# A nanobody against an LPD11 domain-containing protein

The target, an LPD11 domain-containing protein from Eubacterium: MKSEKIREQENWILEREEKYRYMLLSRMQMDCEYFLGYGNRYEGHLWALKVEDHIHYMRFILNSFSDDEKPDWITAEQIDQFEKEMLAGERIRDTFYHNRGDEACYKDCFGYLGYMTADSVKKIKEKKEAYEKELGTEYDLYNSDNQFKEGYIESAERLITYYKECTSEEGKL

The starting nanobody (VHH): QVQLQESGGGLVQAGGSLRLSCAASGNPSLLYILGWYRQAPGKEREFVAAISRRGRTNYADSVKGRFTISRDNAKNTVYLQMNSLKPEDTAVYYCASGVPVYWGQGTQVTVSS

Modelled complex:
């Protein structure tokens, strides 16, 4: 049974013009992307302030459109994926050490010279693999050293992919 | 695939400030890291500062504390705020992306003594 607060918010949404409901849904999608990225999983940046409510209202707004009027830039499957990712890791982790690990990898890769090279990419690959071995498959997610290693690994994956895309030429091997 | 357009260069007295801008467009997967490099007459091109889409920065030692790089991801534009300028900062400043692989055409910065 829906709470009276939820029912009131839904009615307010339905009273909005179609153009406003498109813009609100788009803003709420951007809030999800921010939460999963630079927003560091902080609920306070969400339009609805709580993940569960935010996802509920996104579905509600999407379903408020007739089939001919549904936006083509977001689907129910994409909202389901946001829900899955945003509800993962229910406990709030300290992001300080994760960010330090991310920064350390970035610095290792570019150094003071500001260039990625095959050698700098090899260096971060080796450290990533060492950290993966040290962490194993189960470890304390709230330990600061483990958070640092996670941040380093994630950054290494991103930078290795970026190097490959930037240095890839069709037909070059 | 990638276009980079610098602006904001010019002539300024030592101790002054300038703000460079670089508008980036093209394949988003090639724009993860944007940076500034400079080349003074008779010298090789050198790194100045870089910033990732996630906000990670690095600076050459010669500019730390004086220059600040920033980025507007919605506009794909990177900025270089240059304070406390010295004659030694005189150079053509290039915006670049990739490893770097893609380069702008450059903007002249001249710092008079």
């Amino acid at each position: 049974m829906k709470s009276e607060k939820i029912r009131e918010q839904e009615n307010w949404i339905l009273e909005r013009e179609e153009k406003y409901r498109y813009m609100l849904l788009s803003r709420m999608q951007m809030d999800c992307e921010y939460f999963l990225g630079y927003g560091n999983r902080y609920e306070g940046h969400l339009w609805a302030l709580k993940v569960e409510d935010h996802i509920h209202y996104m579905r509600f707004i999407l379903n408020s459109f007739s089939d001919d009027e549904k936006p083509d830039w977001i689907t129910a499957e994409q909202i389901d994926q946001f829900e899955k990712e945003m509800l993962a890791g229910e406990r709030i982790r300290d992001t300080f050490y994760h960010n330090r690990g991310d920064e350390a990898c970035y610095k290792d890769c570019f150094g003071y010279l500001g260039y990625m090279t095959a050698d700098s990419v090899k260096k971060i690959k080796e450290k990533k693999e060492a950290y993966e071995k040290e962490l194993g498959t189960e470890y304390d997610l709230y330990n600061s050293d483990n958070q640092f290693k996670e941040g380093y690994i994630e950054s290494a994956e991103r930078l290795i992919t970026y190097y490959k895309e930037c240095t890839s030429e069709e037909g070059k091997l | 695939q990638v276009q980079l357009q610098e602006s904001g260069g010019g002539l300024v007295q030592a101790g002054g400030s300038l703000r460079l801008s670089c508008a980036a467009s093209g394949n988003p997967s090639l724009l993860y890291i944007l940076g500034w490099y400079r080349q003074a007459p008779g010298k090789e091109r050198e790194f100045v500062a870089a910033i990732s889409r996630r906000g990670r920065t690095n600076y050459a030692d010669s500019v730390k504390g004086r220059f600040t790089i920033s980025r507007d991801n919605a506009k794909n534009t990177v900025y270089l705020q240059m304070n406390s300028l010295k004659p030694e900062d005189t150079a053509v400043y290039y915006c670049a992306s990739g490893v770097p692989v893609y380069w702008g055409q450059g903007t002249q910065v001249t710092v008079s003594s």

All structures and binding outcomes here were predicted, and none was tested by experiment. Numbering runs sequentially along each chain rather than by an antibody scheme.

The site comprised two largely helical stretches of the target, around Y106 and Y162, and a loop carrying G114, Y115 and M116. The binder's CDR1 lay against target Y162, CDR2 faced target D102, E103 and Y106, and CDR3 joined framework residues Y37 and F47 near the loop.

## The M116 loop and the Y106 helix

In summary, the CDR3 mutation V99I was predicted to be a neutral change. Both residues made a backbone hydrogen bond with target M116 and rested against M116 and Y163. The longer isoleucine merely exchanged target T167 for C166, and the parent sequence, the best design so far, kept valine.

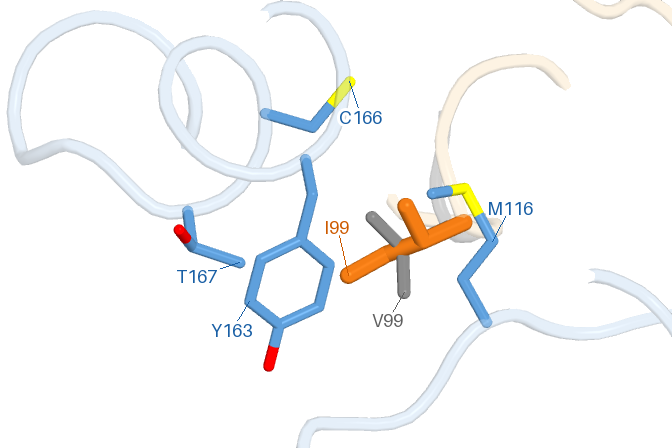
V99I is shown with the old side chain gray, the new one orange, and target M116, Y163, C166 and T167 blue. The close-ups each come from a single predicted structure, whose polar contacts are dashed; the text follows the consensus of the predictions, so the two can differ.

The predicted binding outcome for R53S, R54K and N58S in CDR2, compared with the parent sequence, was a gain. Position 53 had no stable contact before or after. K54 stayed against the like-charged target R158 but lacked arginine's salt bridge to target D102. N58 had leaned on target Y106 and hydrogen-bonded to the G111 backbone, whereas the shorter serine hydrogen-bonded to Y106 itself. No single mutation could be credited, and all three were carried forward.

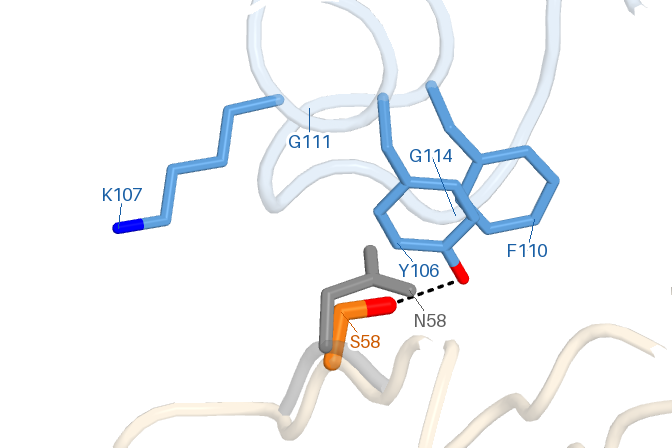
N58S is shown with target Y106, K107, F110, G111 and G114.

## Around target Y162 and beyond

When introduced into this binder, L31M and Y32F in CDR1 with Y102R in CDR3 greatly impaired predicted binding. Y32 had lain against target R158, L159 and Y162, while L31 and Y102 only grazed the target. The candidate could not be placed reliably, so its new contacts were unknown.

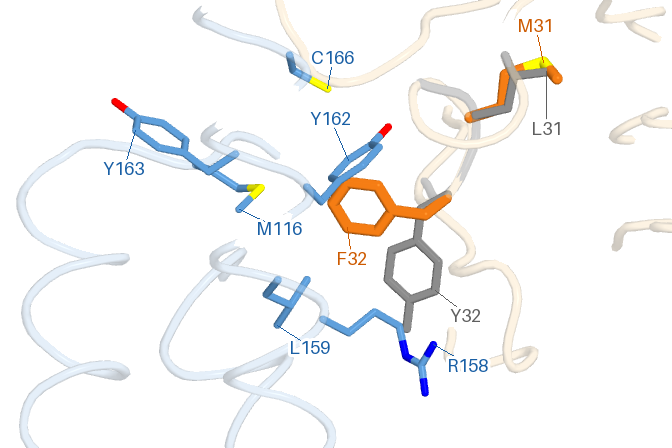
Y32F and L31M are overlaid on the parent's pose near target R158, L159 and Y162.

The computed effect of Y32W, R56P and G98S, one in each CDR, was strongly unfavorable for binding. No dependable pose emerged. Proline could not have kept R56's salt bridges to target D102 and E103, but added bulk at binder positions 32 and 98, both beside target Y162, may also have mattered.

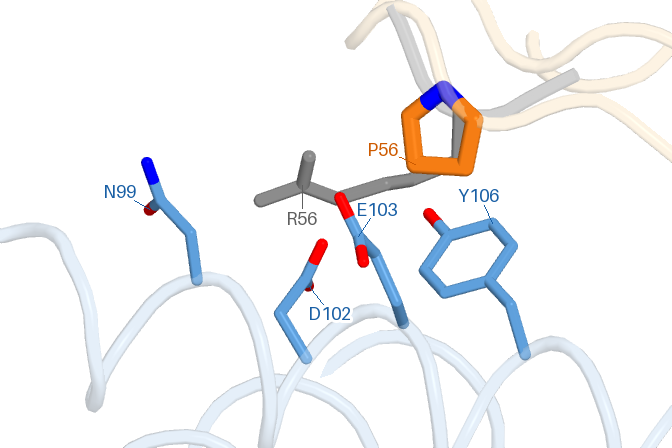
R56P is shown with target N99, D102, E103 and Y106.

Modelled engagement of the target by the CDR1 candidate carrying L30F, Y32T and I33V waned sharply. All three original residues had touched target Y162, with L30 and I33 hydrogen-bonding to it through their backbones. Resizing them together may have disturbed that fit, though the candidate's placement was too uncertain to tell.

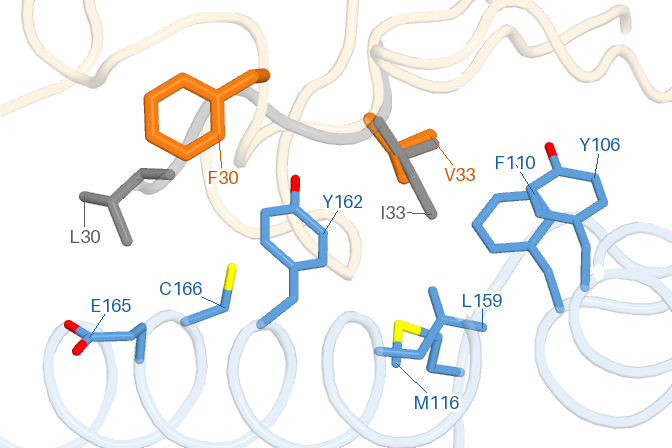
I33V and L30F are overlaid on the parent's pose near target Y106, F110, Y162 and E165.

In short, S97Y in CDR3 was a large predicted setback. Serine had only brushed target Y162, yet tyrosine left the binder without a credible pose. There may have been no room for a ring.

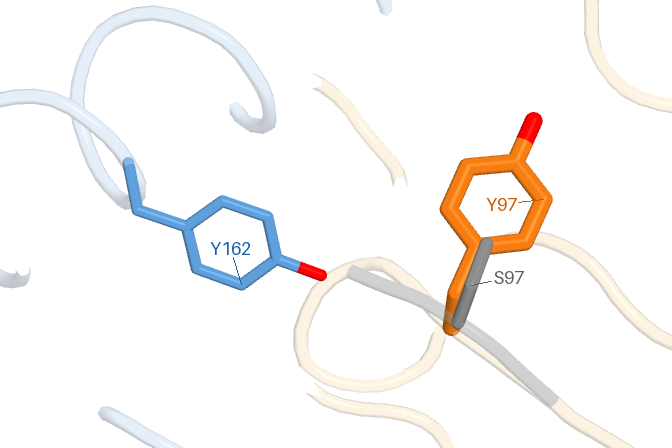
S97Y is overlaid on the parent's pose beside target Y162.

## The acidic residues and the aromatic face

Against the parent sequence, the predicted binding outcome for R56H in CDR2 was a gain. Arginine had formed salt bridges with target D102 and E103 and a hydrogen bond with target N99. Histidine gave these up, hydrogen-bonding to D102 while still resting on E103 and Y106. A compact polar ring may have suited this surface better than a long, flexible cation. R56H joined the parent sequence, in which K54 now also formed a salt bridge with target D102.

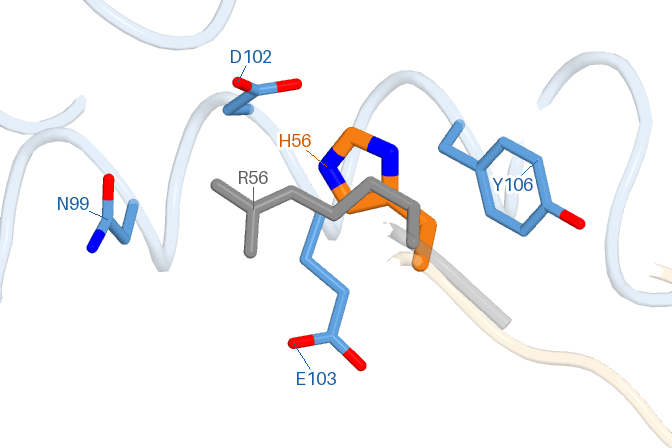
R56H is shown with target N99, D102, E103 and Y106.

When introduced into CDR1, S29F impaired predicted binding. Serine's hydrogen bond to target E165 gave way to packing against T161, Y162 and E165. A nonpolar ring was probably a poorer neighbor for that carboxylate than a hydroxyl.

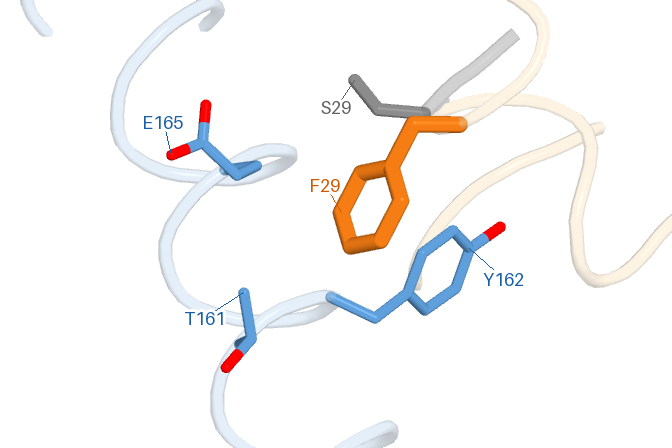
S29F is shown with target T161, Y162 and E165.

The computed effect of I33V alone was unfavorable for binding. Valine kept its contacts with target F110 and Y162 but no longer reached Y106, and binder S58 switched its hydrogen bond from that tyrosine to the target's G111 backbone. Isoleucine's extra carbon apparently helped span the aromatic face.

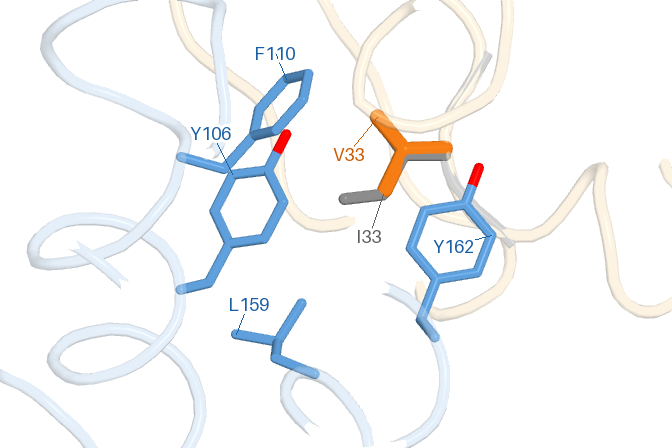
I33V is shown with target Y106, F110, L159 and Y162.

With A50F in CDR2 and G98A and P100G in CDR3, modelled engagement waned greatly. F50 added packing against target Y106, and A98 reached target F110 and the M116 backbone, but G100 nearly lost proline's contact with target Y115. Binder L30 also lost its hydrogen bond to target Y162, Y32 its contact with target L159, and K54 its salt bridge. Local additions seemed to come at the expense of the wider fit.

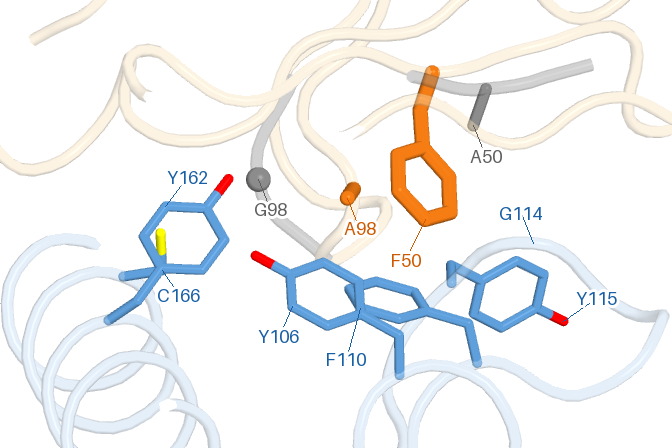
G98A and A50F are shown with target Y106, F110, Y115 and Y162.

Taken together, Y32K, V99F and V101Y were a major predicted setback, with no trustworthy pose. Lysine put a positive charge where tyrosine had met target R158, and rings replaced the CDR3 valines near target M116, Y163 and C166. Repulsion and crowding were both plausible causes.

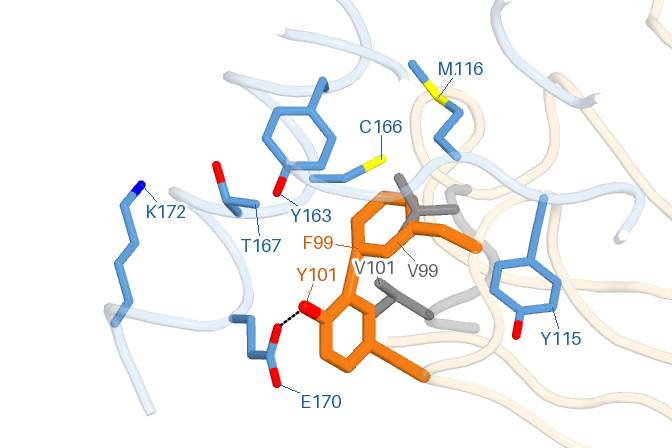
V99F and V101Y are shown with target M116, Y163, C166 and T167.

## CDR2 along the Y106 helix

The predicted binding outcome for S52W, relative to the parent sequence, was a large loss. Serine had scarcely reached target Y106, whereas tryptophan hydrogen-bonded to it and pressed against both it and F110. Binder Y32 and S97 gained hydrogen bonds, but A50 lost target F110, Y32 lost target L159, and K54 lost its salt bridge. The bulky indole may have displaced its neighbors.

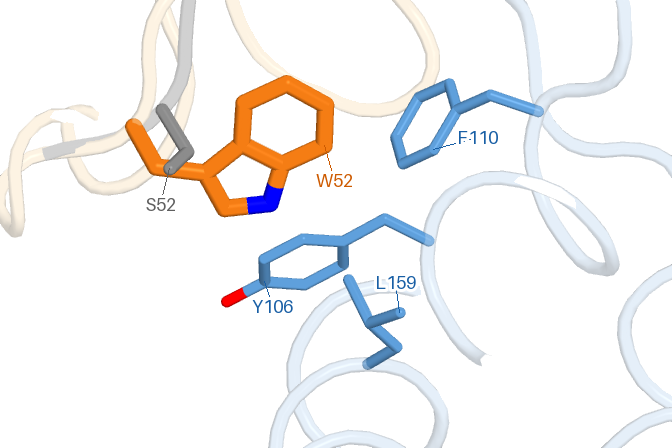
S52W is shown with target Y106, F110 and L159.

When introduced together, K54R, H56R and S58N greatly impaired predicted binding. They restored the starting sequence except for S53, suggesting that R53S alone did not account for the earlier gains. Both arginines formed salt bridges with target D102, N58 again bonded to the target's G111 backbone, and the pose shifted. These reasonable-looking contacts did not explain the size of the loss.

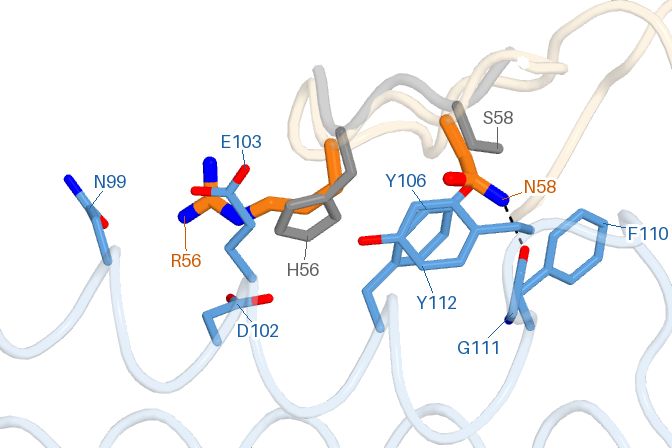
H56R and S58N are shown with target D102, E103, Y106 and G111.

## Both helical stretches and the Y115 loop

The computed effect of Y32R, G98E and P100Y was highly unfavorable for binding, and the candidate's position remained unresolved. In the parent's pose, arginine would have neighbored the like-charged target R158, glutamate would have added bulk and charge beside target Y162, and a rigid proline would have been lost from target Y115. Any of these could have contributed.

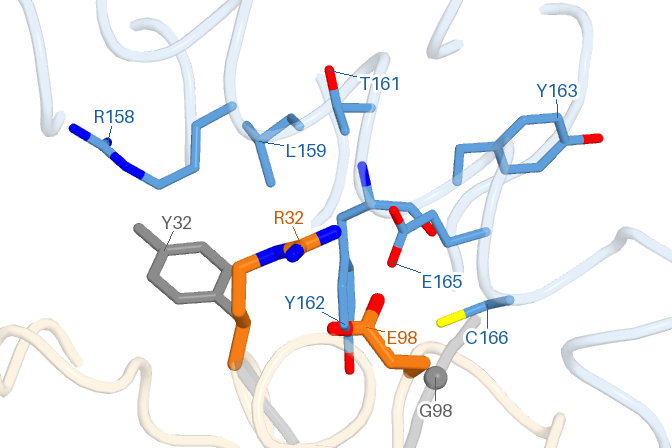
Y32R and G98E are overlaid on the parent's pose near target R158, L159 and Y162.

Modelled engagement by the candidate with H56R, S58N and P100Q fell steeply. R56 regained its bonds to target N99 and D102, and Q100 still met target Y115, but N58 made only glancing contacts. Binder A50 lost target F110, and V99 lost its backbone hydrogen bond with target M116, suggesting a looser fit across the site.

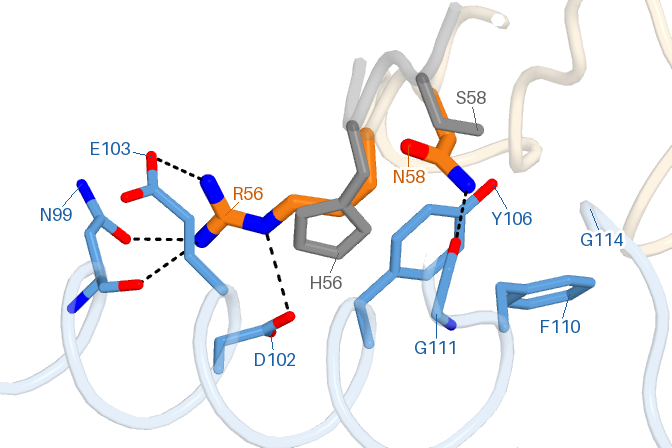
H56R and S58N are shown with target N99, D102, Y106 and G111.

In summary, L30I, K54E and V101A were a large predicted setback. E54 turned a like-charge pairing with target R158 into a salt bridge but gave up the bridge to target D102. I30 lost contact with target E165, A101 lost a faint touch on target C166, and S58 lost its hydrogen bond to target Y106. The charge reversal could not be judged separately.

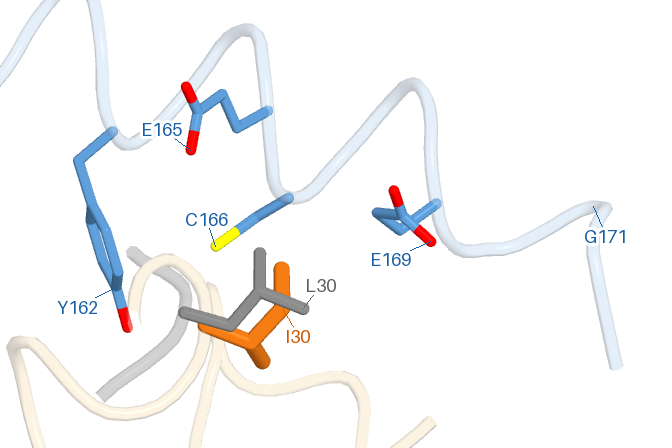
L30I is shown with target Y162, E165 and C166.

Compared with the parent sequence, the predicted binding outcome for Y32I, S97D and Y102G was a heavy loss. The mutations removed the rings lying on target Y162 and G171 and introduced a charge near Y162. Lost packing was a plausible cause, but no reliable pose was available to check it.

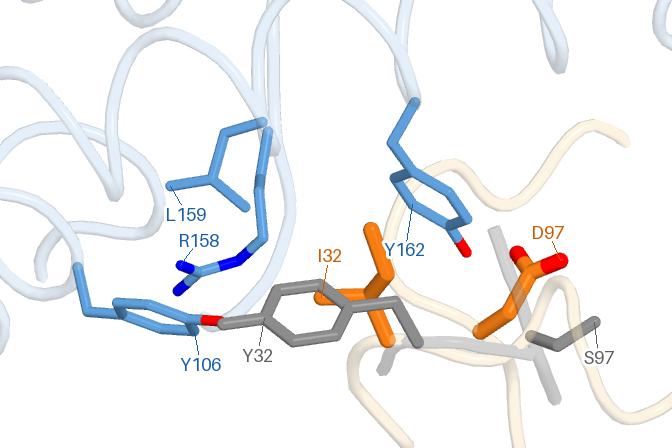
Y32I and S97D are overlaid on the parent's pose near target R158, L159 and Y162.

When introduced into CDR2, S58E impaired predicted binding. Glutamate formed a salt bridge with target K107 and lay against Y106, but lost serine's hydrogen bond to Y106 and its contact with G111. A small hydroxyl apparently fitted better, in keeping with the asparagine candidates.

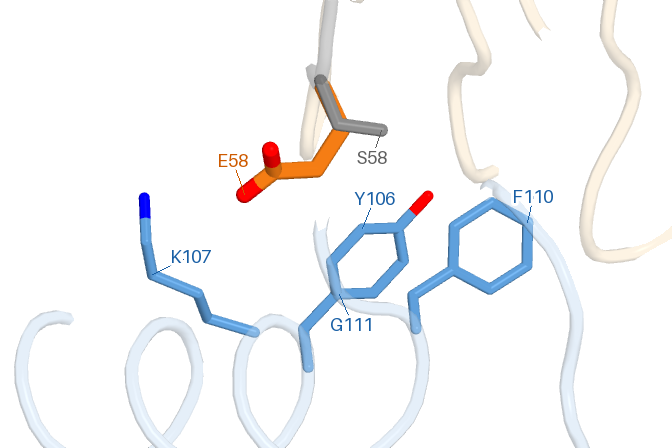
S58E is shown with target Y106, K107, F110 and G111.

## The whole interface

The best design carried R53S, R54K, R56H and N58S, all in CDR2. Its predicted binding was far better than that of the start, although its modelled interface was only moderately confident.

Its sequence: QVQLQESGGGLVQAGGSLRLSCAASGNPSLLYILGWYRQAPGKEREFVAAISSKGHTSYADSVKGRFTISRDNAKNTVYLQMNSLKPEDTAVYYCASGVPVYWGQGTQVTVSS

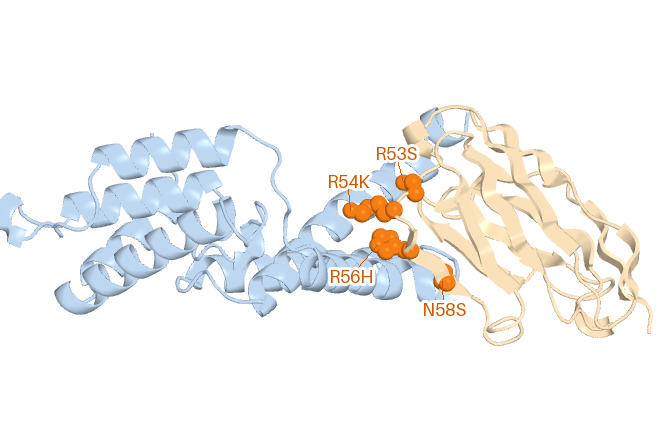
The final complex is shown with the target pale blue, the binder pale orange, and side chains that differ from the start as orange spheres.

The predictions favored compact polar side chains along the target's Y106 helix: histidine at binder position 56, the only gain traced to one mutation, and serine at 58. K54 was supported only in combination. In CDR1, they favored serine at 29 beside target E165, and isoleucine at 33 spanning target Y106, F110 and Y162.

Binder L30, Y32 and G98 surrounded target Y162, while V99, P100 and the untested Y37 and F47 held the target's loop. Position 99 accepted valine or isoleucine. Every candidate that replaced Y32 lost a reliable pose, though each carried other mutations too. The predictions disfavored large aromatic residues at binder positions 29, 52 and 97, and new salt bridges or packing gained at the cost of existing contacts.